Client: The target is a flavoprotein from Micromonospora.

Target sequence: MPGKTRSPVLHLVVCGTGPAAELAPFITACQDLCWQVHVITTPEAAGREDHARLADLTHHPVRPDERAEALHPLPPADAFAVAPASFDLVNRWAYGFNDSLALRLLNEATAVGLPVVAVPAPEPALARHPAFAESLERLRHWGVTVTAPAVGHPGPWEAAARVVSTWTRFARVPAQPSPERARDAEDLATQPG

Starting binder: MRFNFDKDVDDFIYKGLTDYGKEQGFSPEETAELIRENKEVIRRLLRFLARNYGKDFIKEFIR

Here is the predicted structure of the unmutated complex.
Amino acid sequence: MPGKTRSPVLHLVVCGTGPAAELAPFITACQDLCWQVHVITTPEAAGREDHARLADLTHHPVRPDERAEALHPLPPADAFAVAPASFDLVNRWAYGFNDSLALRLLNEATAVGLPVVAVPAPEPALARHPAFAESLERLRHWGVTVTAPAVGHPGPWEAAARVVSTWTRFARVPAQPSPERARDAEDLATQPG
Amino acid sequence: MRFNFDKDVDDFIYKGLTDYGKEQGFSPEETAELIRENKEVIRRLLRFLARNYGKDFIKEFIR
């Protein structure tokens, strides 16, 4: 069975602002580990992110909302990354707000139990707000991997890359369905005999 | 039938994360933290894969 696998799919939620240069090393690192990277932006990121550049880097359209997703459907995810995870996103996610594409996907991933890594990076003035600490703890209880930079540790994107790298050892998805799933083989074989 | 899914999966996760820590140059403390933080999510991933692709797939994968 392990002889034939497909590239695992990573949904990357981008919720902060910043130049694409901070995202590029992370995306490249995931691709070097054979992940397909599909970017979903949050509403707070949409006006600041260079969608064309991200689409170039990932080779896939950026999906900021349901309209974009309907035009270019996301493949099923094998894992999620959220880095940096904003104060607003973490709080909304922890309380089940479901009013953006990013939140719907994260809530679905959480409900199913998919690997999700969140690297919190709130503004320093908001970092000690008790609601944020409570929200992070709720995410952890749901099985979300919540990491943060440690002293002497690289920035939040490198922390997320490390977690994805650990998943790579375990995210071996069969390229073909199991032998007991013959109908899936018919779906892949579209050419007439 | 002596494949113990819980034990064999736990051993596989421990070994895989320990090897990853060594490859990355992590201190023993960093590796221990990595294992503590990721063991349960990886177990859920492997359980999810076993549900969708069968336990025989997982047995071959983690042997």

Consultant: All structures here, and all verdicts on whether an edit helps, hurts or leaves binding alone, are computed rather than measured.

Client: Round one changes the binder's L to I at position 17, E to P at position 37 and F to L at position 48. What happens?

Consultant: L17 sits in helix 1, E37 and F48 in helix 2. Their contacts are unknown because the starting binder has no reliable placement on the target. Predicted affinity falls, and the placement stays uncertain. Proline may disturb helix 2, but its effect isn't isolated.

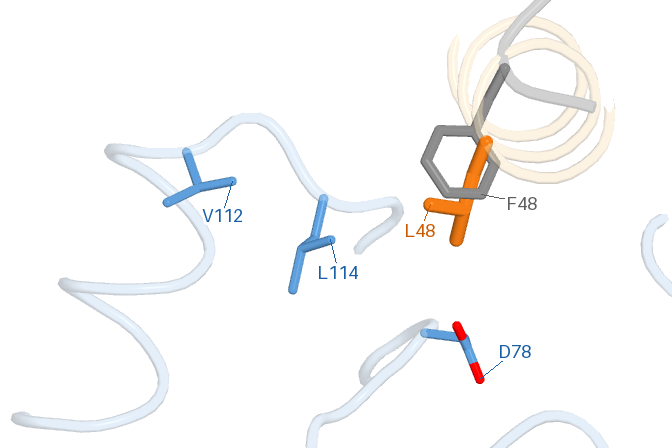
F to L at position 48 near target D78, V112 and L114, with the old side chain gray, the new one orange and target residues blue. Throughout, dashed lines are the polar contacts of just the one model drawn; some don't hold up in repeat predictions, and the text doesn't count them.

Client: What about I to L at position 13 and F to V at position 61?

Consultant: These lie in helices 1 and 3, without known partners. The predicted effect is negative, and there are no trustworthy contacts to explain it.

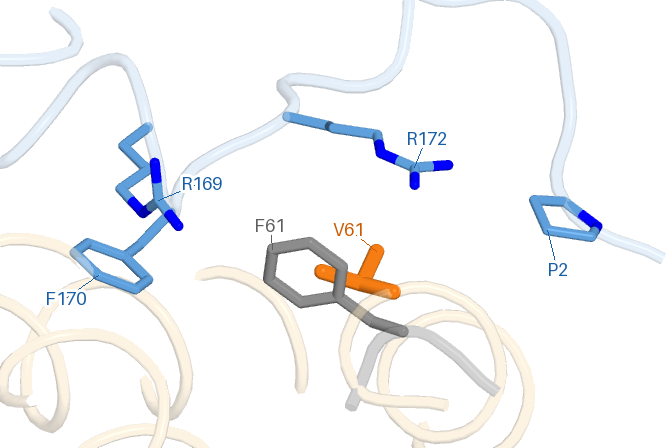
F to V at position 61, with target P2, R169, F170 and R172.

Client: Round three has L to R at position 17, D to E at position 19 and F to W at position 48.

Consultant: Again, the old residues can't be placed against the target. Predicted affinity is lower. The variant doesn't dock convincingly either, leaving the cause open.

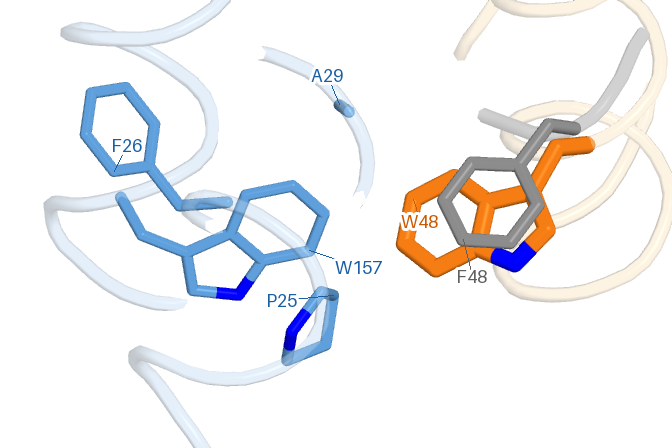
F to W at position 48 near target P25, F26, A29 and W157, with the old binder overlaid on the new pose.

Client: And L to I at position 17, N to I at position 38 and F to Y at position 61?

Consultant: That is one edit per helix, none at a residue with established contacts. The set is computed to be unfavorable, with no dependable pose to interpret.

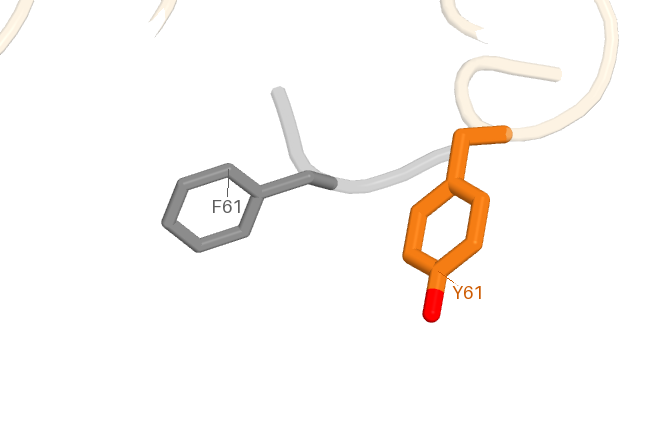
F to Y at position 61, with the old binder overlaid on the new pose and no target residue nearby.

Client: Round five is E to K at position 60 alone.

Consultant: This reverses a charge in helix 3, where E60's partners are unknown. It is predicted to impair binding, for reasons the uncertain structure can't supply. The starting sequence remains the working design.

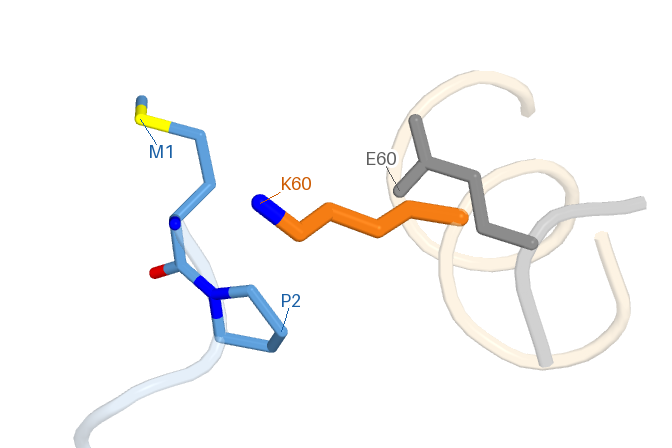
E to K at position 60, beside target M1 and P2.

Client: How does N to Q at position 38 fare?

Consultant: N38, in helix 2, has no assignable contacts. Predicted affinity rises sharply, and this becomes the working design. The binder now has a well-defined pose, with Q38 hydrogen bonding to target T145 and W167. Glutamine keeps asparagine's amide but adds a methylene, which probably gives it the reach for these partners.

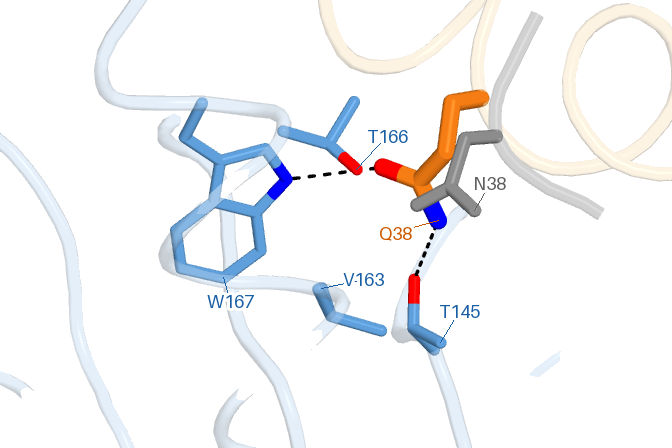
N to Q at position 38, among target T145, V163, T166 and W167.

Client: Round seven combines Y to F at position 20, L to W at position 45 and F to V at position 48.

Consultant: In helix 1, Y20 hydrogen bonds to target S165 and rests against S165, T166 and R169. In helix 2, L45 touches target P115 and F170, while F48 meets V112 and L114. Predicted affinity is higher, so all three edits carry forward.

W45 keeps leucine's partners and adds target W35, W167 and A171. F20 lies against S165 and T166 without the hydrogen bond, and V48 retains only V112. The broad indole plausibly covers this nonpolar patch better, though no edit can be credited separately.

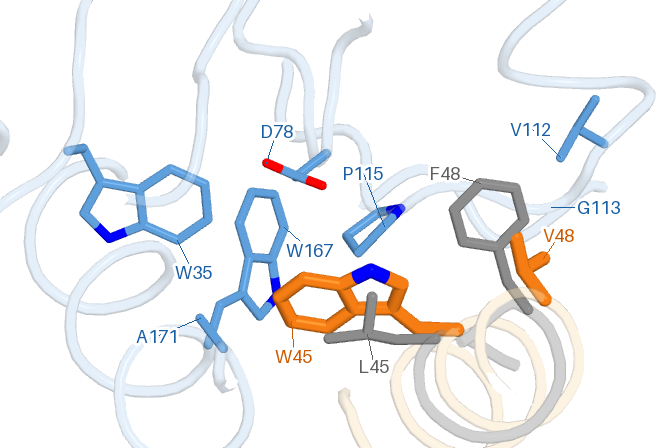
L to W at position 45 and F to V at position 48, with target residues including W35, V112, P115 and W167.

Client: Next come D to S at position 19, Q to R at position 38 and F to D at position 61.

Consultant: D19 grazes target R169, Q38 bonds to T145 and W167, and F61 leans on F170 and R172. Predicted affinity falls steeply, and the binder's placement becomes unreliable again. Arginine may fit poorly in the amide's place, and aspartate is ill suited to covering an aromatic ring. Either or both could be responsible.

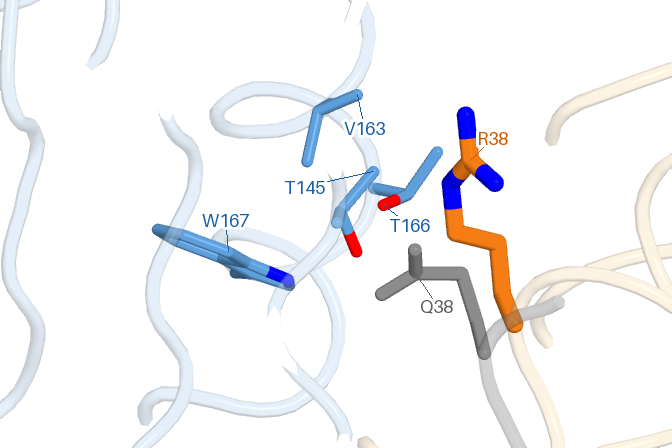
Q to R at position 38, with target T145, V163, T166 and W167.

Client: What does Q to N at position 24 do?

Consultant: Q24, in helix 1, makes no lasting contact with the target. Predicted affinity is essentially unchanged. N24 makes none either, so side-chain length probably matters little here. The working design keeps Q24.

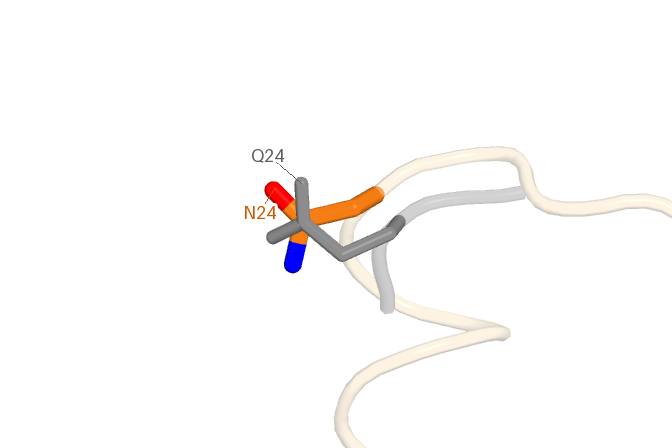
Q to N at position 24, with no target residue close enough to show.

Client: Round ten brings D to L at position 19, Y to W at position 53 and K to M at position 55.

Consultant: D19 only brushes target R169. Y53, in helix 2, lies against target V173 and P174, and K55, in helix 3, has no regular partner. The predicted effect is about neutral, and the edits aren't kept.

L19 now rests on R169, while W53 exchanges V173 for target Q176, P177 and S178. M55 stays free, and binder V48 picks up target G113. Touching more of the target evidently doesn't guarantee higher predicted affinity.

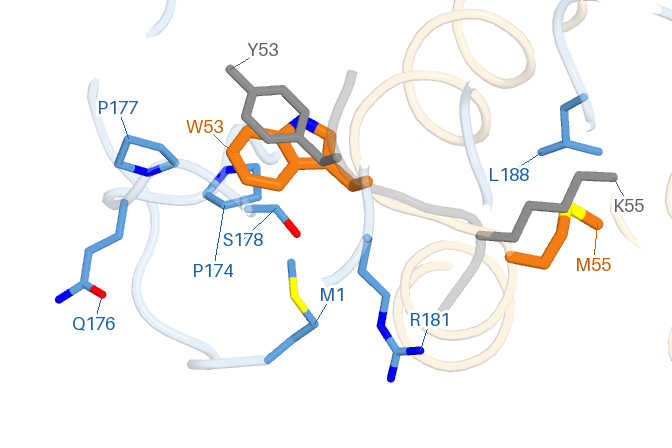
Y to W at position 53 and K to M at position 55, with target residues including P174, Q176, P177 and S178.

Client: How about G to E at position 54, F to L at position 57 and F to L at position 61?

Consultant: G54 is a loop residue without a stable target contact. In helix 3, F57 touches target P174, and F61 touches F170 and R172. The combination is predicted to impair binding. None of the new residues holds a contact, suggesting that leucine lacks the rings' reach, although losing the flexible glycine could also matter.

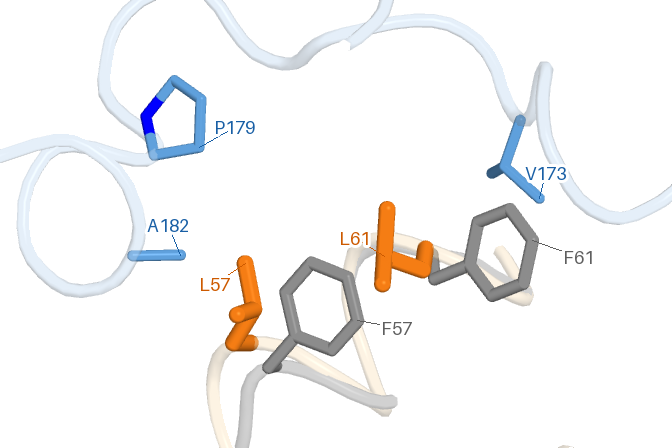
F to L at positions 57 and 61 near target V173, P179 and A182, with the old binder overlaid on the new pose.

Client: Round twelve pairs L to F at position 46 with L to K at position 49.

Consultant: Neither of these helix 2 leucines consistently reaches the target. The pair is computed to be favorable and joins the working design.

F46 settles against target F170, and K49 hydrogen bonds to the backbone of F170 and R172. Binder W45, V48 and F57 also gain contact with target D78, G113 and V173, respectively. Aromatic packing and a long side chain donating to backbone carbonyls may both help, but their shares can't be separated.

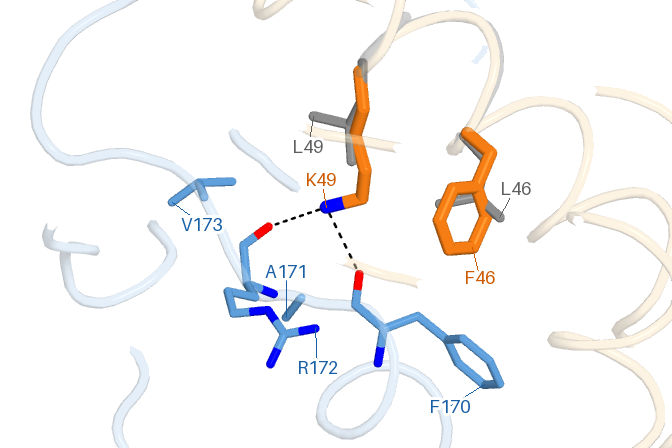
L to F at position 46 and L to K at position 49, beside target F170, A171, R172 and V173.

Client: And F to Y at position 12?

Consultant: F12, in helix 1, sits against target F170. Predicted affinity holds about level. Y12 makes the same contact, so the ring seems to do the work, with little added by the hydroxyl. F12 stays.

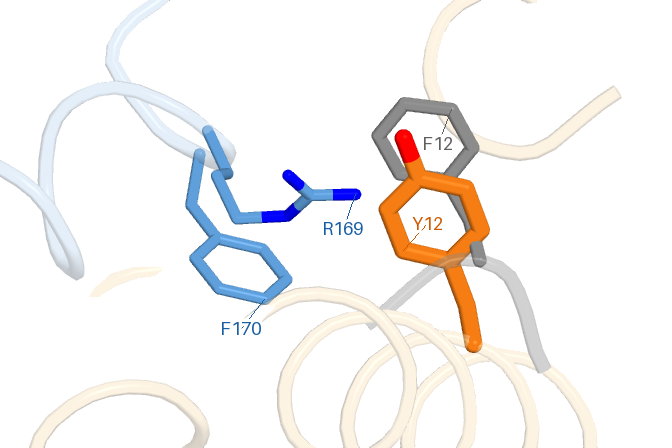
F to Y at position 12, next to target R169 and F170.

Client: Round fourteen has F to Y at position 5 and Q to K at position 38.

Consultant: F5, in helix 1, touches target L188, and Q38 still bonds to T145 and W167. Predicted affinity is lower. Y5 loses L188, and K38 bonds only to T145. Binder V41 gains target G143, but E37, V48 and F57 lose target T145, G113 and R172, respectively.

Lysine can donate hydrogen bonds but cannot accept one from a tryptophan NH, as glutamine can. A need for an acceptor with enough reach would also fit the asparagine, isoleucine and arginine variants, though the edit at position 5 may contribute here.

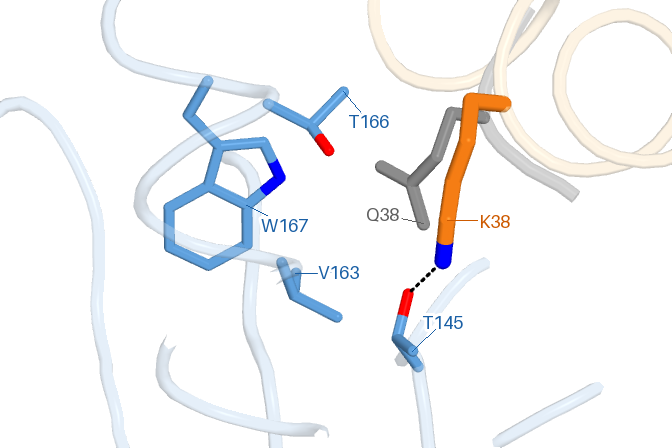
Q to K at position 38, among target T145, V163, T166 and W167.

Client: What about N to K at position 52, F to Y at position 57 and F to M at position 61?

Consultant: N52, in helix 2, skims target P177. F57 lies along target R172, V173 and P174. F61 touches F170 and R172, and its backbone hydrogen bonds to R172. There is little change in predicted affinity, so the working design stands.

K52 has no lasting partner, Y57 keeps only P174, and M61 preserves the packing without the hydrogen bond. Long, flexible methionine may substitute for phenylalanine better than leucine does, though the accompanying edits differ.

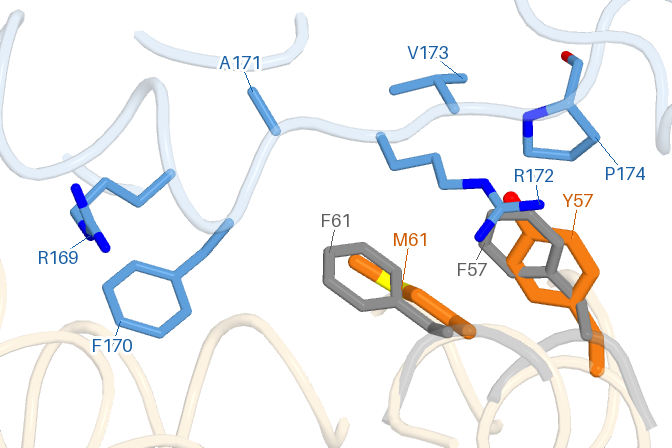
F to Y at position 57 and F to M at position 61, with target residues including F170, R172 and P174.

Client: Which design comes out best overall?

Consultant: The one carrying F20, Q38, W45, F46, V48 and K49 from rounds six, seven and twelve. Its predicted affinity is far higher than the starting binder's, and its interface is modelled with confidence.

Final binder: MRFNFDKDVDDFIYKGLTDFGKEQGFSPEETAELIREQKEVIRRWFRVKARNYGKDFIKEFIR

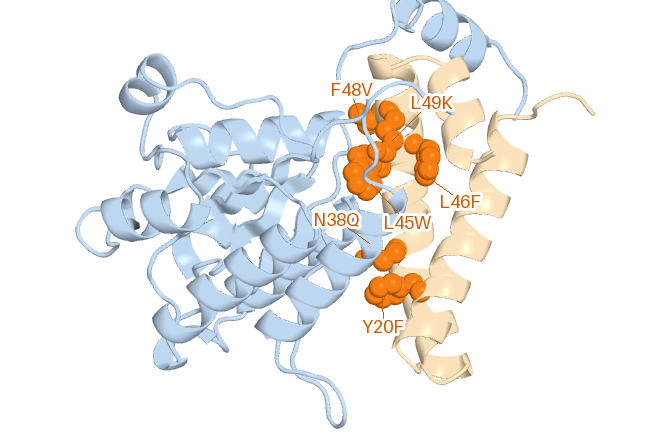
The final complex, with the target pale blue, the binder pale orange and side chains that differ from the start as orange spheres.

Client: So what does this target want from a binder?

Consultant: Most clearly, the predictions favor glutamine at binder position 38, an amide long enough to reach target T145 and W167. They also favor nonpolar cover around target F170, supplied by binder F12, L17, I42, W45, F46 and F61. Grouped edits support a broad aromatic at 45 spanning target W35, P115 and W167, another ring at 46, and a long hydrogen-bond donor at 49 for the target's backbone. Binder F20 and V48 provide further packing on target S165 and T166, and V112 and G113, respectively.

Tyrosine appears tolerated at 12 and 57, as does methionine at 61, while tryptophan at 53 brings no evident predicted gain. With the caution that these edits come in groups, the predictions argue against a positive charge at 38, tyrosine at 5, leucine at 57 or 61, and aspartate at 61.